# Designing a nanobody against a DUF4160 domain-containing protein

A lone tryptophan stands out among the methionines, prolines and branched side chains of one site on the DUF4160 domain-containing protein from Rhodospirillales, the target here. Every structure and every effect on binding below is computed, not measured.

Target sequence: MRNTPQPIGLGPHLTGLPGVIWLRRGGSDEPVVIAVTPSMRPEPNRMTTLMLEPLVMQISGGLYQDEFTKVSSWIMANRDLIDLVWEGEIKTLEEASSRVRKAPAPGWR

Starting nanobody: EVQLVESGGGLVQAGGSLRLSCAASGFTVGDKLMTWYRQAPGKEREWVAAINPNGDIKYADSVKGRFTISRDNSKNTVYLQMNSLKPEDTAVYYCNVYILVSAFYVKRYWGQGTQVTVSS

The predicted pose of the binder on its target:
């Protein structure tokens, strides 16, 4: 049996964002991160990784500014969910779906 | 293979200035998220400043307006210019890089640190 955590992919119908947000459990020494893909396919060369601490910043320049702004607002609205998945308290898409909030209306920072 | 070497720390009077350097090898500083952290005795390591490949820069509120992060890609070096120093800035300052090891995973690397001591 495999014990490696699988990422949870949250599609546009759950997040209100145009791409897939990927959440996962973190390791003990890893910084908190999420990943974003522009499609439902997890392609490494099309994935943008976002560092959440101390502030939300792209590790790569993969998102356009308007996309980054929307994802940042979603992160702020869902930080508790992201942390619960990172800590291993939420392990399945079904659990995450019950808590996920859609991205707030524009008014971005 | 990834190495970060901080320098430029020292003893300075309150109100003074120091410039820290972080010389990097094993990667190109302009391609990575580079950060400065600091750790005072008995306290947890706290973030100070960051610069990413796009040139986006962020600062902790406690240093905003006094500290400036920059980089020189030709020297593969990141800097922290620290002005108007206060005794509360006394700490070991660490350079840090975040490197993607796969699509979903990031590894963090630290330098050895450089001591900054601000006397009243």
């Amino acid at each position: 049996m495999r014990n490696t955590p699988q990422p949870i992919g949250l599609g546009p119908h759950l997040t209100g964002l145009p791409g897939v947000i990927w959440l996962r459990r973190g390791g003990s020494d890893e910084p908190v991160v999420i990943a974003v893909t522009p499609s439902m396919r997890p392609e490494p060369n099309r994935m943008t990784t976002l560092m959440l601490e101390p502030l939300v910043m792209q590790i790569s320049g993969g998102l356009y500014q308007d996309e980054f702004t929307k994802v940042s607002s979603w992160i702020m609205a869902n930080r508790d969910l992201i942390d619960l998945v990172w800590e291993g308290e939420i392990k399945t898409l079904e659990e995450a779906s019950s808590r996920v909030r859609k991205a707030p209306a524009p008014g971005w920072r | 293979e990834v190495q970060l070497v901080e320098s430029g720390g020292g003893l300075v009077q309150a109100g003074g200035s120091l410039r820290l350097s972080c010389a990097a090898s094993g990667f190109t500083v302009g391609d990575k998220l580079m950060t400065w952290y600091r750790q005072a005795p008995g306290k947890e390591r706290e973030w100070v400043a960051a610069i990413n490949p796009n040139g986006d820069i962020k600062y902790a509120d406690s240093v905003k307006g006094r500290f400036t992060i920059s980089r020189d890609n030709s020297k593969n070096t990141v800097y922290l210019q620290m002005n108007s120093l206060k005794p509360e800035d006394t700490a070991v300052y660490y350079c840090n890089v975040y490197i993607l090891v796969s699509a979903f995973y990031v590894k963090r690397y630290w330098g050895q640190g450089t001591q900054v001591t601000v006397s009243s």

Numbering runs sequentially along each chain, without an antibody scheme. Substitutions are always in the nanobody, and each mutant is made from and compared with the incumbent, the best design so far.

## Mutant 1

Binder Leu33, in CDR1, rests on target Met51, Met57 and Ile59, while Leu100, in CDR3, meets target Thr49. What follows from isoleucine in place of Leu33 and serine in place of Leu100?

Result: The pair is expected to hurt. Ile33 loses target Met51, Ser100 only grazes target Ile59, and binder Asn52 and Lys58 leave target Met57. Thinner nonpolar packing may be responsible, though neither substitution is isolated.

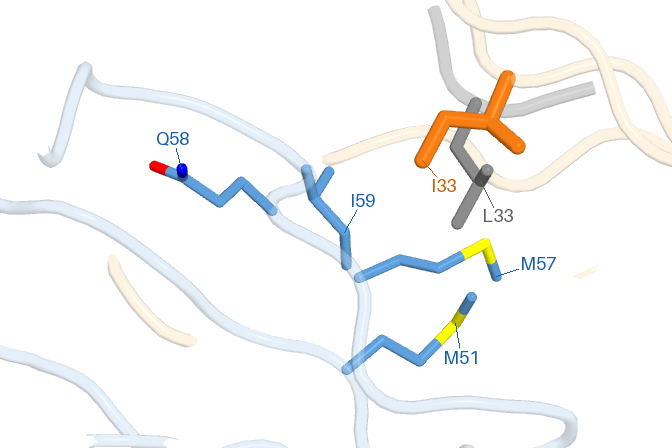
Isoleucine in place of Leu33 near target Met51, Met57 and Ile59, with the old side chain gray, the new one orange and target residues blue. Throughout, dashed lines are the polar contacts of just the one model drawn; the text counts only contacts that most of the models share.

## Mutant 2

In CDR3, Tyr98 touches target Pro31 and Met51, and Arg108 skims target Asp29, Glu30 and Pro31. Phe104 lies against target Pro7, Trp22, Ala35 and Met47, its backbone hydrogen-bonded to target Arg24. How does the binder fare with asparagine in place of Tyr98, leucine in place of Phe104 and tyrosine in place of Arg108?

Result: This set is predicted to be damaging. Asn98 keeps only target Met51, while Tyr108 picks up target Pro31. Leu104 holds the hydrogen bond and trades target Met47 for packing on Arg24 and Ile34. These contacts reveal no clear culprit.

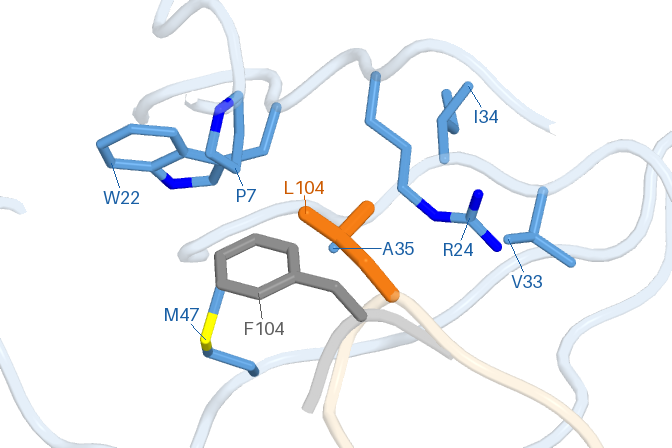
Leucine in place of Phe104, with target Trp22, Arg24, Ile34 and Ala35.

## Mutant 3

Beside Phe104 and its Trp22 patch, binder Tyr105 leans on target Glu30; Tyr98 covers target Pro31 and Met51. What comes of glutamate in place of both Tyr98 and Phe104, with methionine in place of Tyr105?

Result: The combination is expected to hurt badly. No reliable binding arrangement emerges, so new contacts cannot be described. Burying carboxylates against nonpolar surface is a plausible cost.

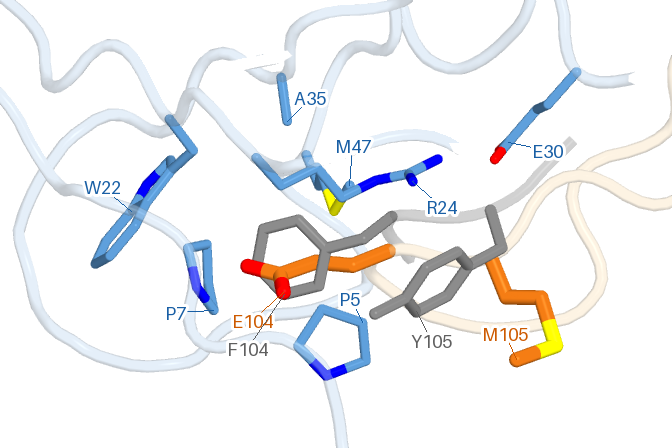
Glutamate in place of Phe104 and methionine in place of Tyr105, near target Trp22, Arg24 and Glu30.

## Mutant 4

Binder Leu33 sits on the target's Met51, Met57 and Ile59, Phe104 by its Trp22, and Tyr105 by its Glu30. What happens with phenylalanine in place of both Leu33 and Tyr105, and aspartate in place of Phe104?

Result: The prediction is a damaging change. Both new phenylalanines keep their predecessors' partners, but Asp104 touches only target Arg24. Abandoning the hydrophobic patch around Trp22 is the likeliest cause.

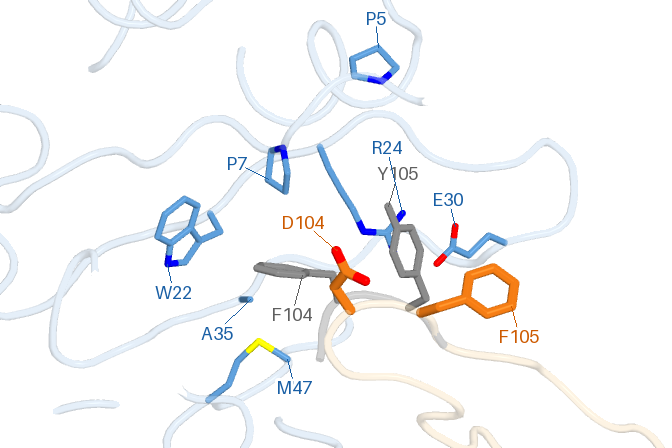
Aspartate in place of Phe104 and phenylalanine in place of Tyr105, near target Trp22, Arg24 and Glu30.

## Mutant 5

Gly30, in CDR1, makes no lasting contact with the target. Does serine in place of Gly30 matter?

Result: It is predicted to be tolerated, with no real change. Serine also stays clear of the target, which probably explains the indifference. The incumbent stands.

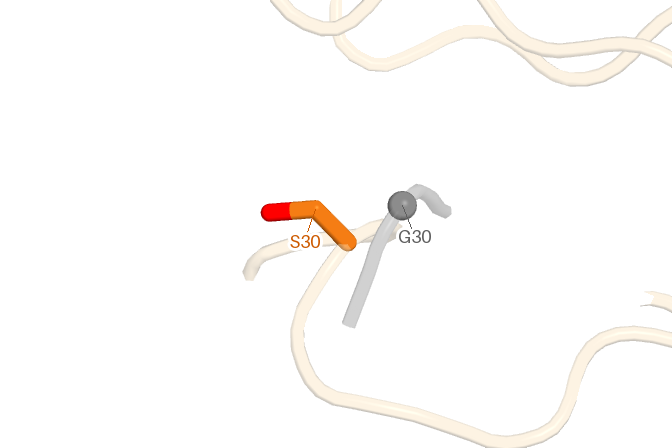
Serine in place of Gly30, with no target residue near enough to draw.

## Mutant 6

The ring of binder Phe104 contacts target Pro7, Trp22, Ala35 and Met47. What does methionine in place of Phe104 do?

Result: This substitution is expected to help, and the mutant becomes the incumbent. Met104 gives up target Met47 but adds packing on Leu23, Arg24 and Ile34, keeping the backbone bond to Arg24. Binder Asn54 also gains a hydrogen bond to the backbone of target Gly61. A flexible, unbranched nonpolar chain may follow these strands more closely than a rigid ring.

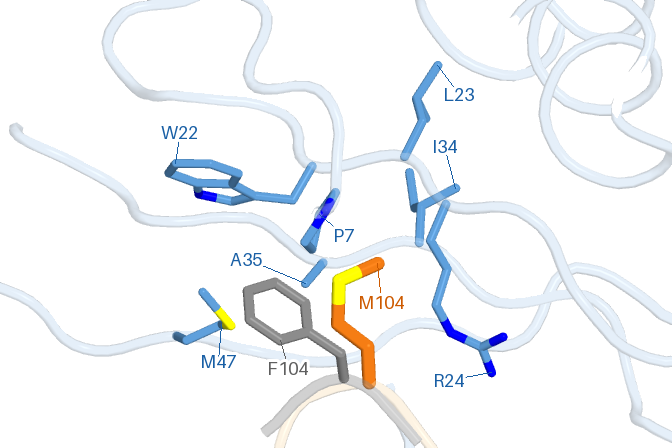
Methionine in place of Phe104, among target Trp22, Leu23, Arg24, Ile34 and Ala35.

## Mutant 7

Binder Tyr98 spans target Pro31 and Met51. What is the effect of leucine in place of Tyr98?

Result: Leucine is predicted to be tolerated, without gain, and is not kept. It shifts to target Ile59, which binder Val106 leaves, and the Asn54 hydrogen bond disappears. One nonpolar contact seems able to stand in for another here.

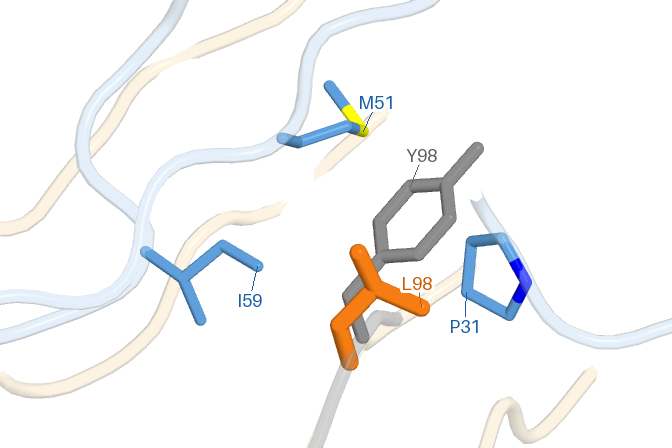
Leucine in place of Tyr98, with target Pro31, Met51 and Ile59.

## Mutant 8

Binder Leu33 reaches target Met51, Met57 and Ile59. How does alanine in place of Leu33 compare?

Result: Alanine is expected to hurt. It touches only target Ile59. Binder Asn52 loses target Met57 and its hydrogen bond to the target's Gln58 backbone, and Asn54 loses its bond too. Bulk at position 33 probably both covers the methionines and helps seat CDR2.

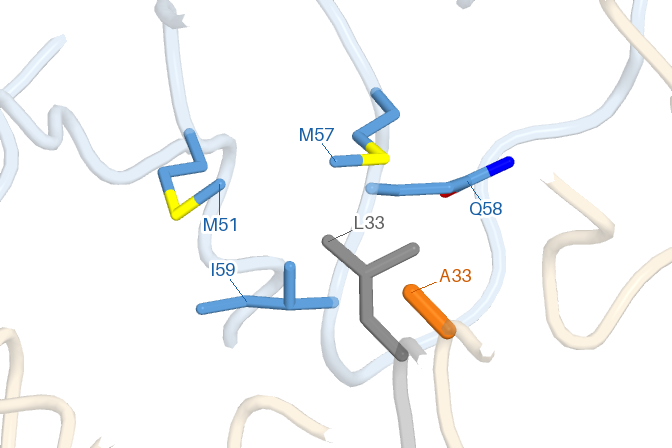
Alanine in place of Leu33, facing target Met51, Met57 and Ile59.

## Mutant 9

Asn52, in CDR2, touches target Met57 and hydrogen-bonds to the target's Gln58 backbone. Ala103, in CDR3, now only brushes target Met47. What about leucine in place of Asn52 and proline in place of Ala103?

Result: Together they are predicted to be advantageous, and both pass into the new incumbent. Leu52 lies on target Met57, Pro103 settles on target Met47, and the backbone of binder Met104 bonds to target Thr49. The hydrogen bonds from binder positions 52 and 54 are gone, as is Ala50's packing on target Met57. Better nonpolar fit or a stiffer CDR3 may outweigh those losses, but the credit cannot be divided.

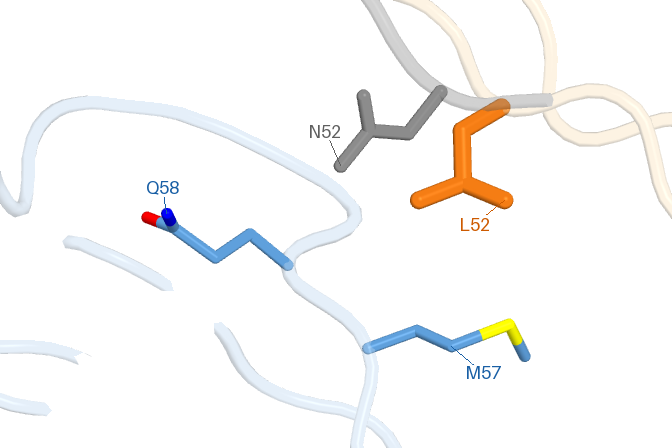
Leucine in place of Asn52, beside target Met57 and Gln58.

## Mutant 10

Ala50, in CDR2, lies just within reach of target Met57, and Pro103 rests on target Met47. What do tyrosine in place of Ala50 and methionine in place of Pro103 bring?

Result: They are predicted to be severely damaging. Tyr50 meets target Met57 and Met103 keeps target Met47, but binder Leu52 loses Met57, binder Pro53 loses target Ile59, and the bond to target Thr49 breaks. The tyrosine may crowd its neighbors, or CDR3 may miss proline's rigidity.

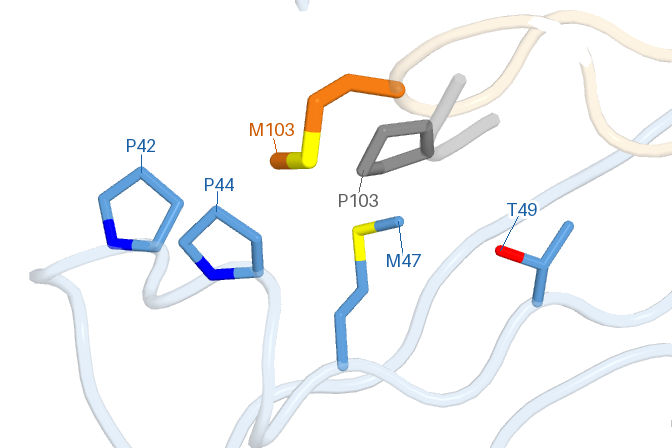
Methionine in place of Pro103, near target Pro44, Met47 and Thr49.

## Mutant 11

The incumbent's Tyr98 still contacts target Pro31 and Met51. How does arginine in place of Tyr98 perform?

Result: It is expected to hurt greatly. Arg98 retains only target Met51, and binder Pro53 comes off target Ile59. These modest losses hardly explain the size of the effect; a positive charge may be unwelcome in this incumbent, which also carries Arg108.

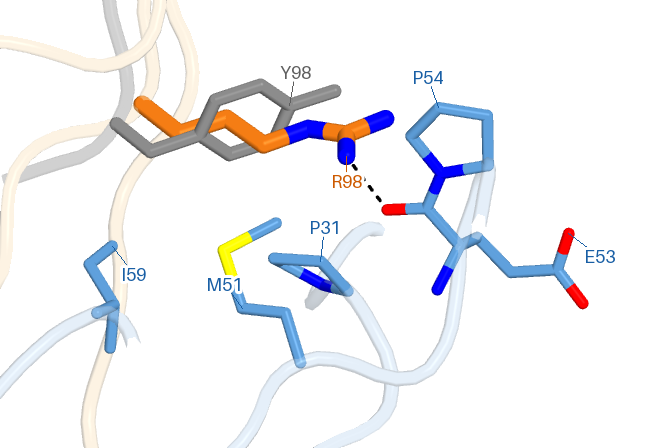
Arginine in place of Tyr98, with target Pro31, Met51 and Glu53.

## Mutant 12

Binder Arg108 makes glancing contact with target Asp29. What does reversing the charge, with glutamate in place of Arg108, do?

Result: The reversal is predicted to be tolerated, leaving the incumbent unchanged. Glu108 merely skims target Pro31, suggesting that neither side chain contributes much directly in this setting.

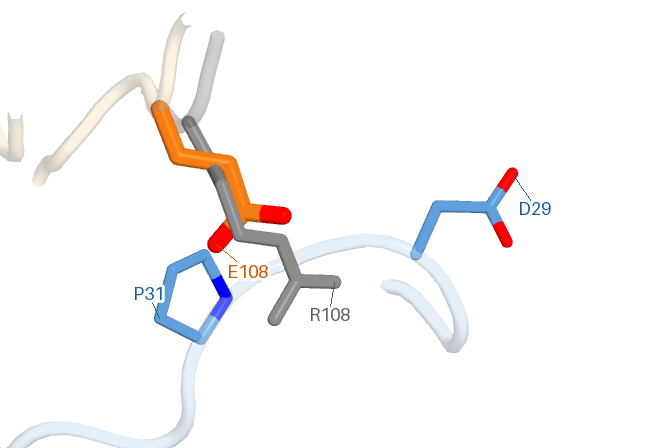
Glutamate in place of Arg108, near target Asp29 and Pro31.

## Mutant 13

Binder Leu33 now touches target Met57 and Ile59, Lys58 in CDR2 touches target Leu55, and Leu100 touches target Thr49. What follows from isoleucine in place of Leu33, tyrosine in place of Lys58 and methionine in place of Leu100?

Result: The set is predicted to be tolerated but no better, and is dropped. All keep their partners, and Met100 adds target Ile59 and Ser60. Elsewhere, gains such as binder Arg108 bonding to the target's Glu30 backbone may be offset by losses at target Pro7 and Ile59. Isoleucine's acceptability here hints that serine was the trouble in mutant 1, although the backgrounds differ.

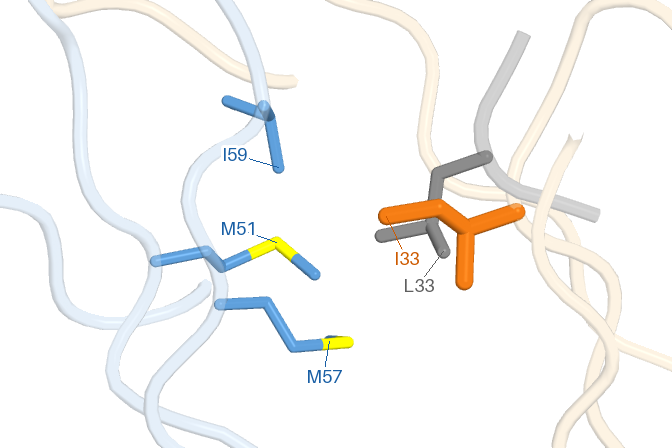
Isoleucine in place of Leu33, with target Met51, Met57 and Ile59.

## Mutant 14

Binder Leu52 lies against target Met57. What is the outcome of valine in place of Leu52?

Result: The prediction is that valine hurts. It still touches Met57, so the contacts offer no explanation, though a shorter chain branched near the backbone may fit less snugly.

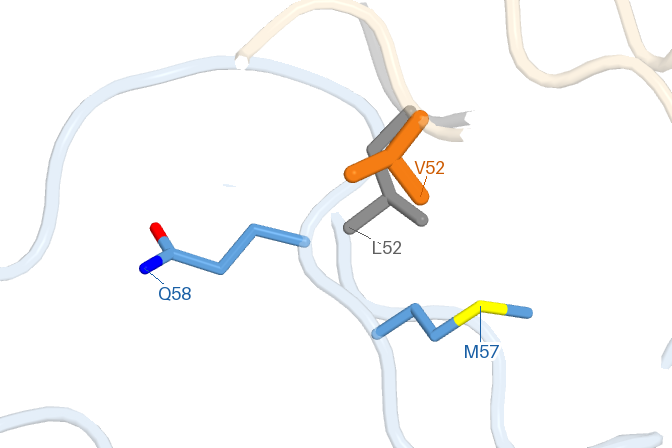
Valine in place of Leu52, beside target Met57 and Gln58.

## Mutant 15

Binder Tyr98 covers target Pro31 and Met51, Tyr105 now rests on target Arg24, and Arg108 grazes target Asp29. What happens with arginine in place of Tyr98, isoleucine in place of Tyr105 and glutamate in place of Arg108?

Result: The trio is predicted to be advantageous and forms the new incumbent. Arg98 touches target Met51, Glu108 packs against target Pro31, and Ile105 only brushes target Arg24 and Glu30. Binder Met104 loses its bond to target Thr49, and Val106 leaves Pro31.

The contacts do not explain the gain. Arg98 alone was very damaging and Glu108 alone neutral, so context matters. Glu108 may balance Arg98's charge, or Ile105, never tried alone, may be responsible.

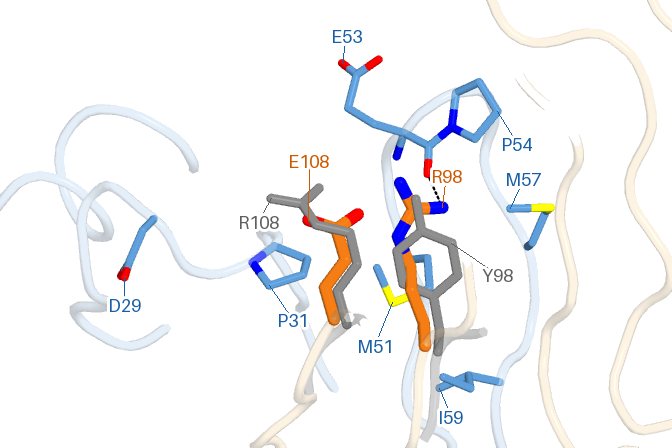
Arginine in place of Tyr98 and glutamate in place of Arg108, near target Pro31, Met51 and Glu53.

## Mutant 16

Binder Ile105 has only light contact with target Arg24 and Glu30. What does glutamate in place of Ile105 change?

Result: Glutamate is expected to hurt. It skims the same residues, and binder Pro103 even gains packing on target Met47 and a backbone bond to target Thr49. Repulsion from target Glu30 could be the cost, but the contacts do not establish it.

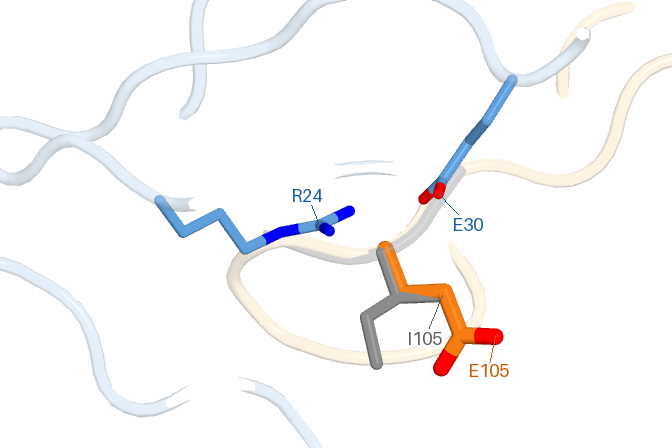
Glutamate in place of Ile105, with target Arg24 and Glu30.

## Mutant 17

Binder Leu52, Pro53 and Glu108 rest on target Met57, Ile59 and Pro31, respectively. How do aspartate in place of Leu52, valine in place of Pro53 and glutamine in place of Glu108 fare?

Result: A heavily damaging effect is predicted. Asp52 hardly reaches target Met57 and Gln58, Val53 meets target Ile59 and Ser60, and Gln108 has no stable partner. Binder Ala50 and Lys58 move onto Met57 without rescuing the mutant. A carboxylate beside that methionine, or lost charge balance for binder Arg98, could contribute.

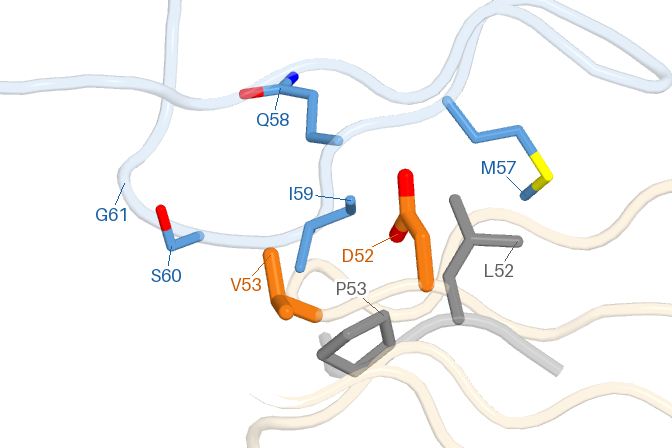
Aspartate in place of Leu52 and valine in place of Pro53, along target Met57, Gln58, Ile59 and Ser60.

## Mutant 18

Binder Pro53 touches target Ile59, Met104 occupies the target's Trp22 patch, and Glu108 touches target Pro31. What comes of phenylalanine in place of both Pro53 and Glu108, with isoleucine in place of Met104?

Result: These are expected to hurt severely. The model finds no dependable placement for the binder, so the cause is uncertain. All the new residues are hydrophobic, suggesting that greasiness alone is not enough.

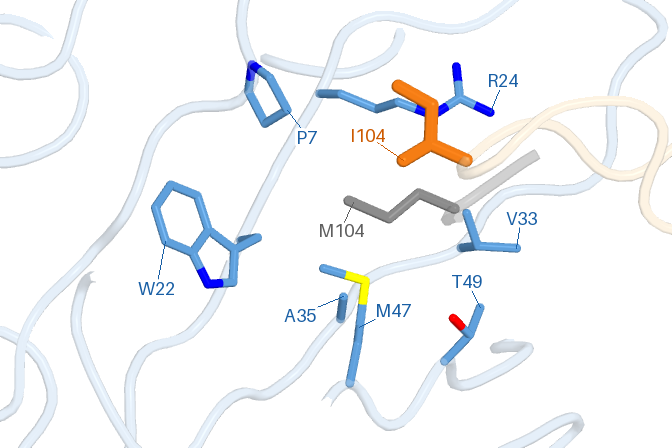
Isoleucine in place of Met104, overlaid on the incumbent's pose near target Trp22, Arg24 and Ala35.

## What the target wants

The best design is mutant 15, which carries Leu52, Arg98, Pro103, Met104, Ile105 and Glu108. It is predicted to bind far better than the starting nanobody, with a confidently modelled interface.

Final sequence: EVQLVESGGGLVQAGGSLRLSCAASGFTVGDKLMTWYRQAPGKEREWVAAILPNGDIKYADSVKGRFTISRDNSKNTVYLQMNSLKPEDTAVYYCNVRILVSPMIVKEYWGQGTQVTVSS

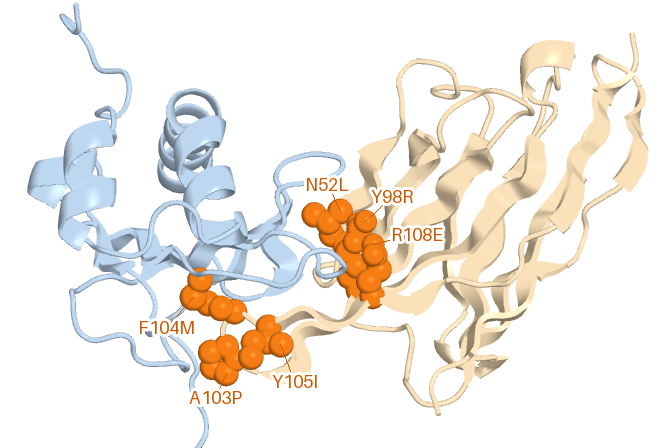
The final complex, with the target pale blue, the binder pale orange and side chains that differ from the start as orange spheres.

The predictions favor well-fitted nonpolar side chains on two patches. On one, methionine at binder position 104 covers target Trp22, Leu23, Arg24, Ile34 and Ala35, its backbone bonded to Arg24, while Pro103 meets target Pro44 and Leu100 meets target Thr49. On the other, binder Leu33, Leu52, Pro53 and Val106 share target Met51, Met57 and Ile59, flanked by framework Trp47 and CDR2 Lys58 on target Leu55. Positions 33 and 52 are well served by leucine-sized chains.

Arg98, on target Met51, is favored only in the company of Ile105 and Glu108. The predictions argue against shrinking binder position 33 or 52, and against glutamate at 105. Less certainly, because other substitutions came with them, they disfavor acidic residues at 52 or 104, serine at 100, a large ring at 50, and giving up the prolines at 53 and 103.